Fitting a nanobody to a Cenarchaeum DUF5615 protein

A protein surface that mixes oily side chains with polar groups sets a binder two jobs. It has to cover the oily parts closely, and it has to compensate the polar groups for the water it pushes away. That was the problem on this DUF5615 domain-containing protein from an unclassified Cenarchaeum, where the site spanned a helical stretch and neighbouring strands. The binder was a 117-residue nanobody, with the usual recognition loops CDR1, CDR2 and CDR3.

Target sequence: MGTSVLVDAQTKGWGTDNEEQIRQAYTDVKYVGESPNLPSDSSDHVIASYCLDNDCDLLTQDKKAYTPWLDQGVDKVHISIFSRGKQTIYLVQKA

Starting nanobody: QVQLQESGGGLVQPGGSLRLSCAASGSTLFINEMGWYRQAPGKQRELVAAITNGGSTKYADSVKGRFTISRDNAKNTVYLQMNSLKPEDTAVYYCTARLAPRPDPYWGQGTQVTVSS

Predicted starting complex, target first:
Amino acid sequence: MGTSVLVDAQTKGWGTDNEEQIRQAYTDVKYVGESPNLPSDSSDHVIASYCLDNDCDLLTQDKKAYTPWLDQGVDKVHISIFSRGKQTIYLVQKA
Amino acid sequence: QVQLQESGGGLVQPGGSLRLSCAASGSTLFINEMGWYRQAPGKQRELVAAITNGGSTKYADSVKGRFTISRDNAKNTVYLQMNSLKPEDTAVYYCTARLAPRPDPYWGQGTQVTVSS
């Protein structure tokens, strides 16, 4: 059960704009760039490691952000697609 | 929470057509799939059709070629066009919506479809 989600740096605006509904789905909502562990320039590999270590889903605008998840031993990911206005947002979850 | 409202059910003759609609309201941001299940009296609930946000569809073998699922993302509404209806299509049709991260869908109240002379 994914109760935590991480919003990557380029997705922060969308995340804050939709935070109420995100918090209805997730009890813990985190943003890249809001802790020393995850500075705003964190690589996709670092973000994937964080999500896997912390059982955290990922909200991103980068369709390929899932790739390091597979490199780090995840057999499958689920990718859900959401649009709000002109933005396409992906939710990456371990399968 | 999400509320699902079905409409469009009714009585139709064999060979006829109906169009079901289901509108989602409430916390709809993370709907990632909507669809239709049906349950005839004394039978188990079965998948009829589903469509993802990305537009991928799936259909039960028994309805393939006769039913078409579609969605209007702006209205959070899914449609089921049912053509060439047969008496065996008689059932209560339930709208479903899957919301990430939950594995289980939300269910509508159901709408009766009856195909009879």

Every structure and outcome here was computed, with no laboratory measurement behind it. Residues are numbered sequentially along each chain, not by an antibody scheme. All substitutions were in the nanobody, and each candidate was built on the best design so far and compared with it.

Candidate 1 had valine in place of Phe30, in CDR1. According to the prediction, it bound far worse than the starting design. The phenylalanine had rested against a largely nonpolar patch formed by the target's Ile22, Ala25, Tyr26, Leu59 and Phe82. With valine, no reliable bound structure emerged. Valine is oily too, but it is short and branches next to the backbone, so it probably could not reach across the patch.

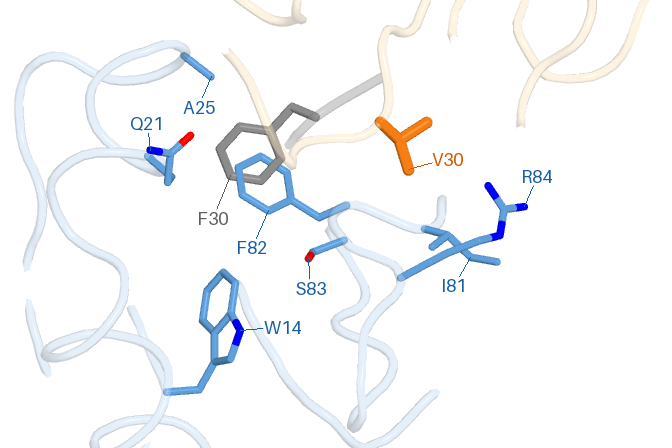
Valine (orange) in place of Phe30 (gray), with target residues in blue, including Trp14, Ala25 and Phe82. Dashes in these pictures mark polar contacts in a single prediction; the discussion ignores those that don't recur across predictions.

Candidate 2 had glutamine in place of Leu29, also in CDR1. It was expected to bind much less tightly. Leucine had packed against the target's Trp14 and Gln21 while its backbone hydrogen-bonded to Gln21. The variant could not be placed with confidence, plausibly because a polar amide is a poor substitute for hydrocarbon against a tryptophan ring.

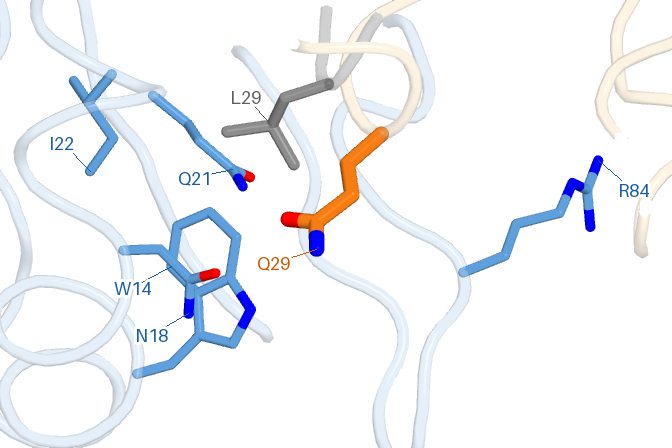
Glutamine in place of Leu29, near the target's Trp14, Asn18 and Gln21.

Candidate 3 combined serine in place of Asn32, in CDR1, with glycine in place of Pro101, in CDR3. The pair was predicted to reduce affinity. Asn32 had hydrogen-bonded to the target's Ser80 and leaned on Phe82, while Pro101 had touched the target's Gly2, Ala25 and Tyr26. Both replacements were smaller, but the modelled complex was too uncertain to interpret, and neither could be blamed alone.

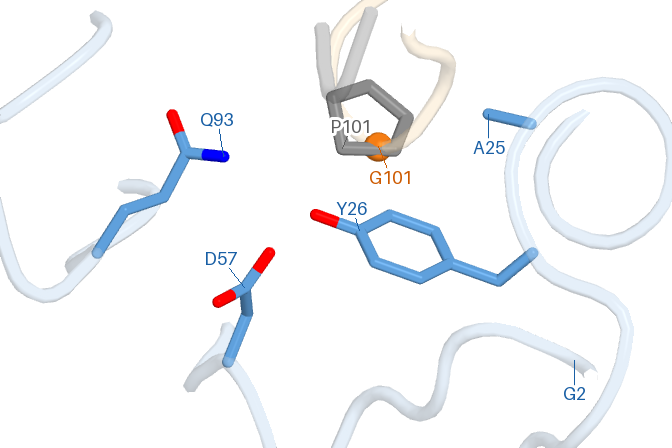
Glycine in place of Pro101, near the target's Gly2, Ala25 and Tyr26.

Candidate 4 had glutamine in place of Asn32. With this substitution, the target was predicted to find the nanobody a tighter partner. Glutamine carries the same amide as asparagine, one carbon farther out. It gave up the contact with the target's Phe82, but packed against Ser80, kept the hydrogen bond there and added another to Gln93. The extra reach likely explained the gain, and this became the best design so far.

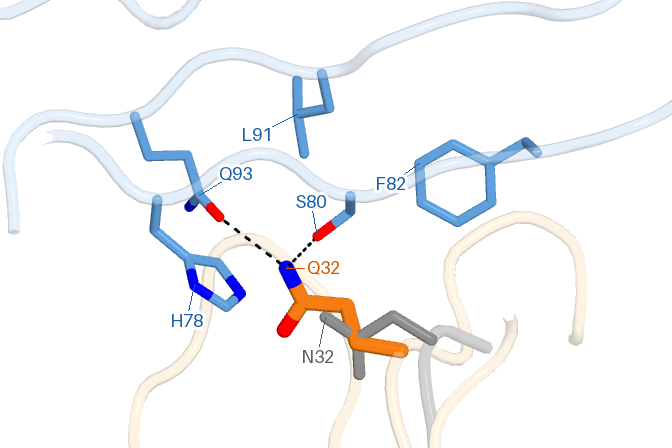
Glutamine in place of Asn32, near the target's Ser80, Phe82 and Gln93.

Candidate 5 had leucine in place of Phe30. The computed binding outlook was about neutral. Leucine kept the target's Tyr26 and Phe82 but lost Ile22, Ala25 and Leu59, while the nanobody's Leu29 picked up the target's Asn18. Longer than valine, leucine apparently covered enough of the patch to stand in for the ring. The substitution was not kept.

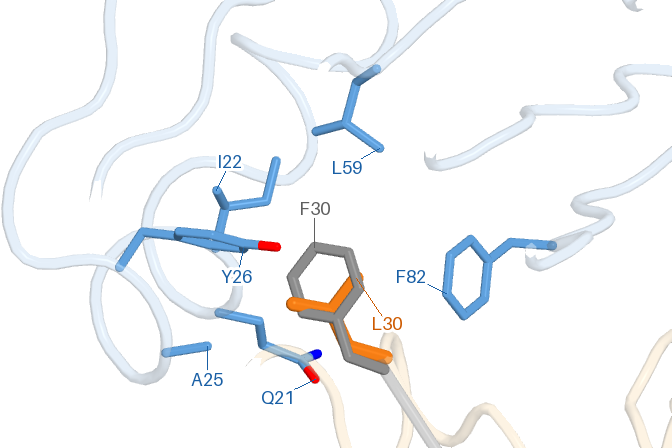
Leucine in place of Phe30, near the target's Ile22, Tyr26 and Phe82.

Candidate 6 had glycine in place of Pro101, this time alone. Its predicted binding was weaker than that of the best design so far. Proline's packing on the target's Thr3, Ala25 and Tyr26 gave way to a backbone hydrogen bond with Thr3. Elsewhere, the nanobody's Gln1, Ser27 and Leu29 gained contacts on the target's helix, but Ser27 lost its hydrogen bond to the target's Gln24, and Gln32 stopped packing on the target's Ser80. Glycine's flexibility may have let the interface shift, here at a net cost.

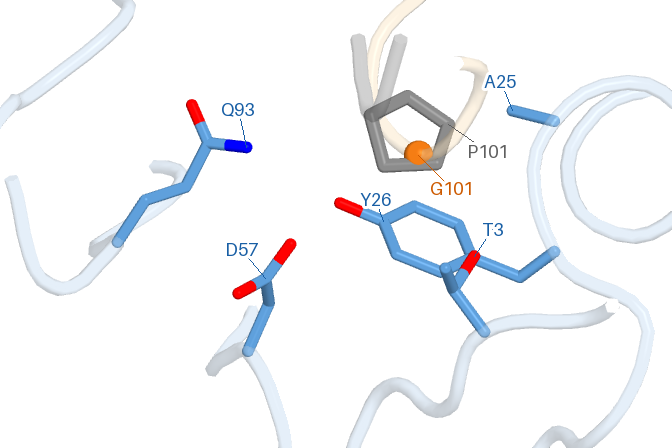
Glycine in place of Pro101, near the target's Thr3, Ala25 and Tyr26.

Candidate 7 had valine in place of Asn53, in CDR2. According to the prediction, it bound worse. Asparagine had hydrogen-bonded to the backbone of the target's Ile81, on a strand. Valine's side chain cannot make such a bond, and it only grazed Ile81, so the loop seemed to have lost a polar anchor with little in return.

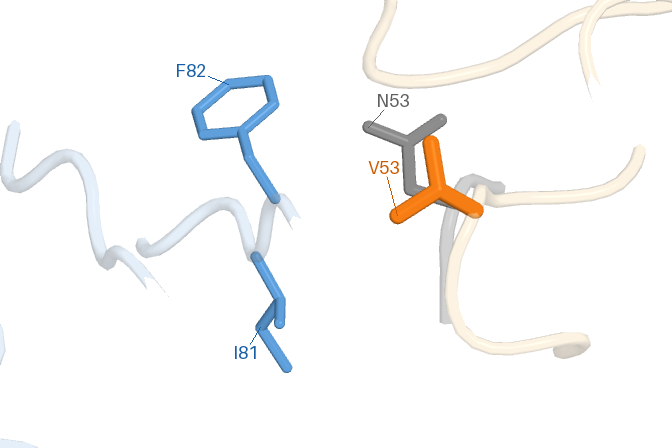
Valine in place of Asn53, near the target's Ile81 and Phe82.

Candidate 8 paired leucine in place of Phe30 with glycine in place of Pro101. It was expected to bind more tightly than the best design so far. Leu30 now reached the target's Ile22 and Ala25 as well as Tyr26 and Phe82, and Gly101 again bonded through its backbone to the target's Thr3. The nanobody's Gln1 and Leu99 gained contacts with the target's Gln24, and Leu29 with Asn18, although Ser27 and Gln32 suffered the same losses as in candidate 6. Neither substitution had helped alone, so the gain belonged to the pair. Perhaps removing proline let the smaller leucine settle more fully. Both were carried forward.

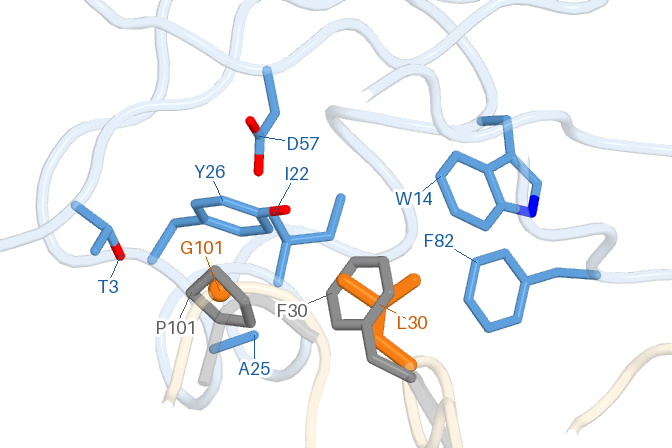
Leucine in place of Phe30 and glycine in place of Pro101, near the target's Thr3, Ile22, Tyr26 and Phe82.

Candidate 9 combined tryptophan in place of Leu29 with glutamine in place of Tyr106, in CDR3. In the modelled complex, this was a strongly affinity-reducing change. Leu29 had fitted against the target's Trp14, Asn18 and Gln21, whereas Tyr106 had only brushed the target's Gln24. No dependable arrangement was found for the variant. Bulky tryptophan at a well-packed position was the likelier cause, but the two effects could not be separated.

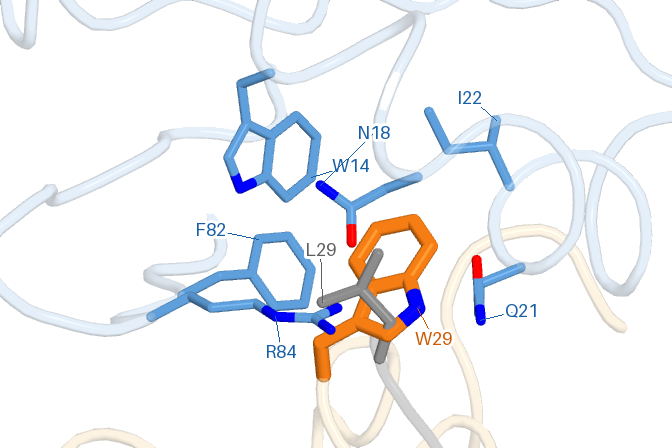
Tryptophan in place of Leu29, near the target's Trp14, Asn18 and Gln21.

Candidate 10 had tyrosine in place of Arg102, in CDR3. The target was predicted to find this a much looser partner. Arginine had hydrogen-bonded to the backbone of the target's Gln24 and packed on Ala25, while tyrosine made only a glancing contact with Ala25. Backbone carbonyls near the end of a helix often lack partners, and a long, flexible, positive side chain probably served this one better than a stiff ring could.

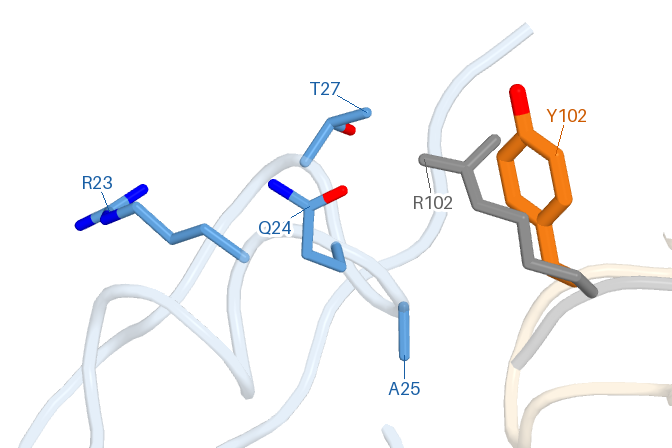
Tyrosine in place of Arg102, near the target's Gln24 and Ala25.

Candidate 11 had asparagine in place of Gly54, in CDR2. The computed outlook for binding was positive. Glycine had made no lasting contact, but asparagine hydrogen-bonded to the backbone of the target's Ile79 and Ile81. An amide can both donate and accept hydrogen bonds, which likely suited it to this exposed stretch of strand. This became the best design so far.

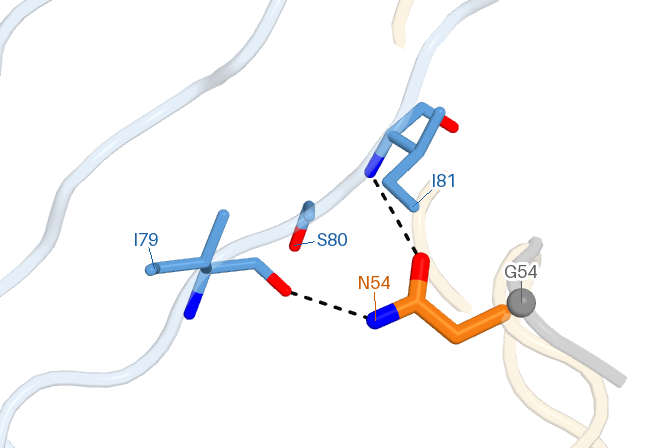
Asparagine in place of Gly54, near the target's Ile79, Ser80 and Ile81.

Candidate 12 had phenylalanine in place of Leu30, restoring the original residue. Its predicted binding was far weaker. The ring added contacts with the target's Trp14, Gln21 and Leu59 but lost Tyr26, and the nanobody's Asn53 came away from the target's Phe82. Touching more residues did not mean fitting better. As in candidate 6, phenylalanine here seemed a poor companion for Gly101, and leucine stayed.

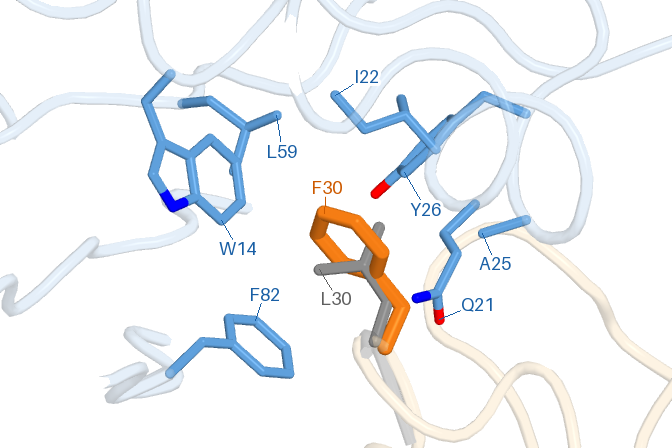
Phenylalanine in place of Leu30, near the target's Trp14, Tyr26, Leu59 and Phe82.

Candidate 13 had phenylalanine in place of Leu29. According to the prediction, it bound far worse. The ring still packed on the target's Trp14 and Gln21 and reached Arg84, but it lost Asn18. The backbone hydrogen bonds from the nanobody's positions 28 and 29 to the target's Gln21 disappeared, as did packing by Ser27 on Gln21 and by Leu30 on the target's Tyr26. The larger side chain apparently pushed CDR1 out of position, suggesting that shape mattered here as well as oiliness.

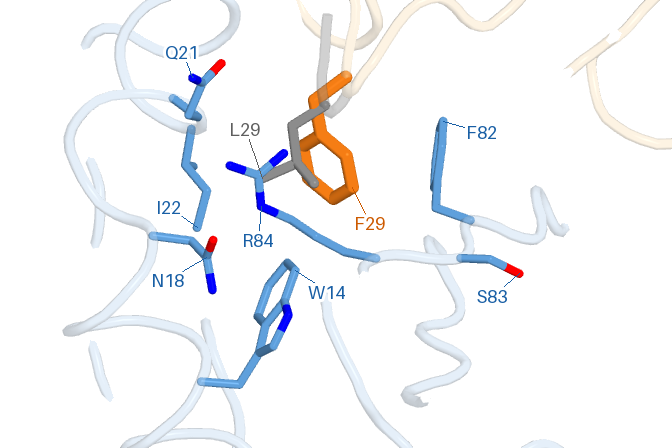
Phenylalanine in place of Leu29, near the target's Trp14, Gln21 and Arg84.

Candidate 14 had phenylalanine in place of Gly101. It was expected to bind much less tightly. Glycine had sat in light contact with the target's Thr3, Ala25, Tyr26, Asp57 and Gln93, and the variant yielded no trustworthy complex. A space that had accommodated proline or glycine probably had no room for a projecting aromatic ring.

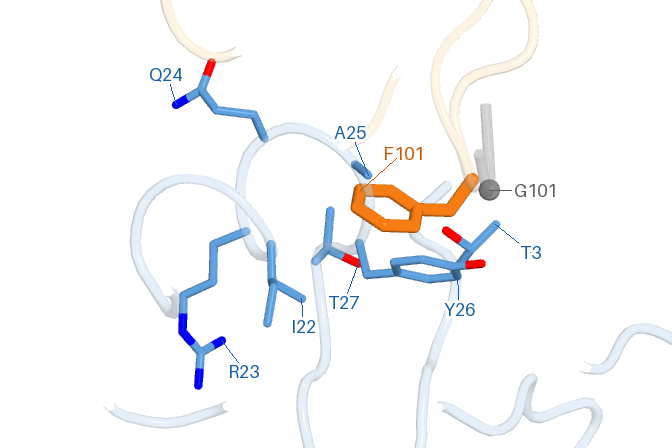
Phenylalanine in place of Gly101, overlaid on the earlier design's pose near the target's Thr3, Ala25 and Tyr26.

Candidate 15 had glutamate in place of Ser27, in CDR1. The substitution was predicted to reduce affinity. Serine had rested on the target's Gln21 and Gln24, whereas glutamate formed a salt bridge with the target's Arg84, which the nanobody's Leu29 now touched too. However, the backbone hydrogen bonds from Thr28 and Leu29 to the target's Gln21 were lost, along with Asn53's packing on the target's Phe82. The new charge pair seemed to cost more in loop placement than it returned.

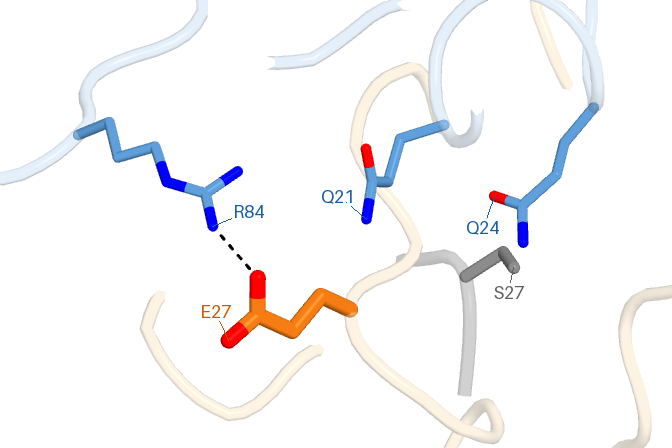
Glutamate in place of Ser27, near the target's Gln21, Gln24 and Arg84.

Candidate 16 had valine in place of Asn53, now with Asn54 next door. The target was predicted to find it a tighter partner. Valine gave up the hydrogen bond to the backbone of the target's Ile81, but packed on Ser80 as well as Phe82. The same substitution had hurt in candidate 7. A plausible difference was that Asn54 now anchored the strand, freeing position 53 for packing, although positions 30 and 101 had also changed in between. Valine was carried forward.

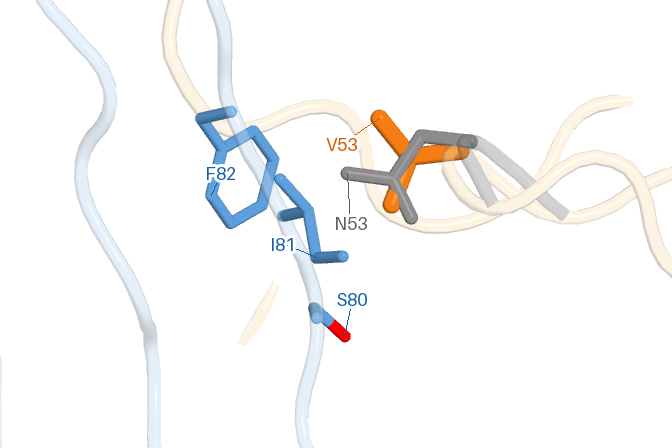
Valine in place of Asn53, near the target's Ser80, Ile81 and Phe82.

Candidate 17 combined arginine in place of Gly26, in CDR1, with aspartate in place of Gly101. The computed binding outlook was strongly negative. Gly26 had only skimmed the target's Gln21, Gly101 had lain near the target's Asp57, and the variant had no convincing bound structure. Aspartate may have been crowded or repelled by Asp57, but arginine could also have been responsible.

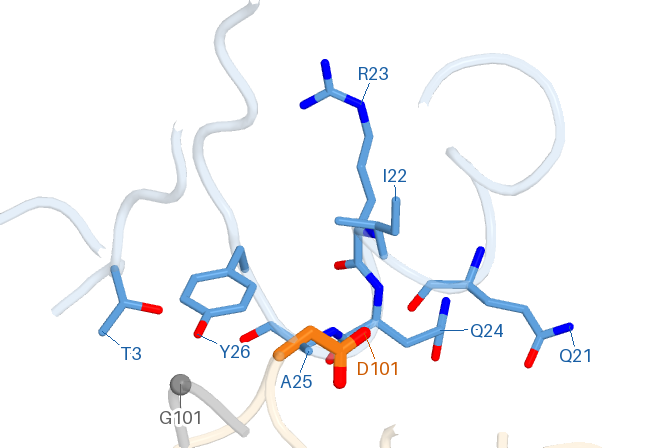
Aspartate in place of Gly101, overlaid on the earlier design's pose near the target's Thr3, Ala25 and Tyr26.

Candidate 18 had phenylalanine in place of Tyr106. Its predicted binding was about on par with the best design so far. Tyrosine had hardly met the target's Gln24, and phenylalanine made no persistent contact, so the missing hydroxyl seemed to matter little. Tyrosine was retained.

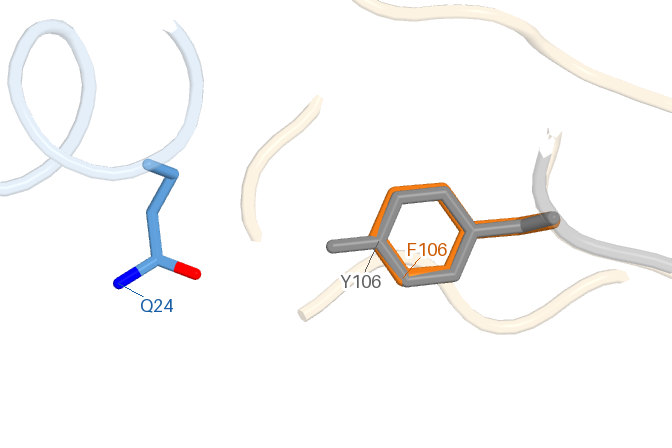
Phenylalanine in place of Tyr106, near the target's Gln24.

The best design overall was candidate 16, carrying Leu30, Gln32, Val53, Asn54 and Gly101. Its interface was modelled with confidence, and it was predicted to bind far better than the starting nanobody.

Final nanobody: QVQLQESGGGLVQPGGSLRLSCAASGSTLLIQEMGWYRQAPGKQRELVAAITVNGSTKYADSVKGRFTISRDNAKNTVYLQMNSLKPEDTAVYYCTARLAGRPDPYWGQGTQVTVSS

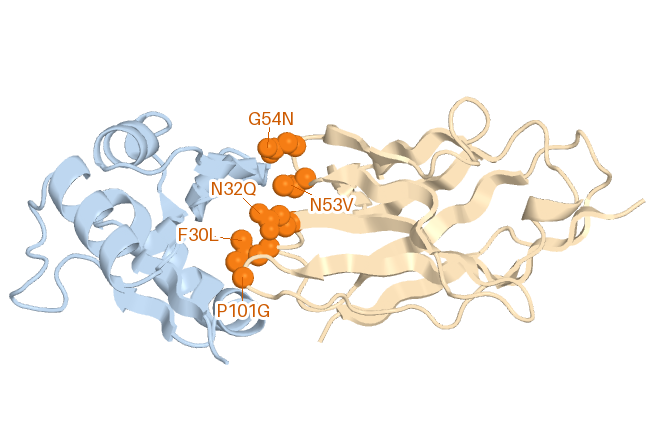
The final complex, with the target in pale blue, the nanobody in pale orange and the side chains that differ from the start as orange spheres.

For this target, the predictions favored a CDR1 built around two medium-sized nonpolar side chains. The nanobody's Leu29 covered the target's Trp14, Asn18 and Gln21, and its Leu30 covered Ile22, Ala25, Tyr26 and Phe82. Leucine's advantage at 30 came with glycine at 101, so the two are best considered together. The CDR1 backbone at 28 and 29 also hydrogen-bonded to the target's Gln21 and Arg84.

Around that core, the predictions favored polar groups with the right reach: glutamine at 32 for the target's Ser80 and Gln93, asparagine at 54 for the backbone of Ile79 and Ile81, and arginine at 102 for the backbone of Gln24. Valine at 53 was favored for packing on the target's Ser80 and Phe82, but only in the later design that included Asn54.

They argued against glutamine or an aromatic ring at 29, a side chain as short as valine at 30, phenylalanine at 30 alongside Gly101, a large ring at 101 and tyrosine at 102. They also disfavored glutamate at 27, whose salt bridge came at the expense of CDR1's backbone hydrogen bonds to the target's Gln21.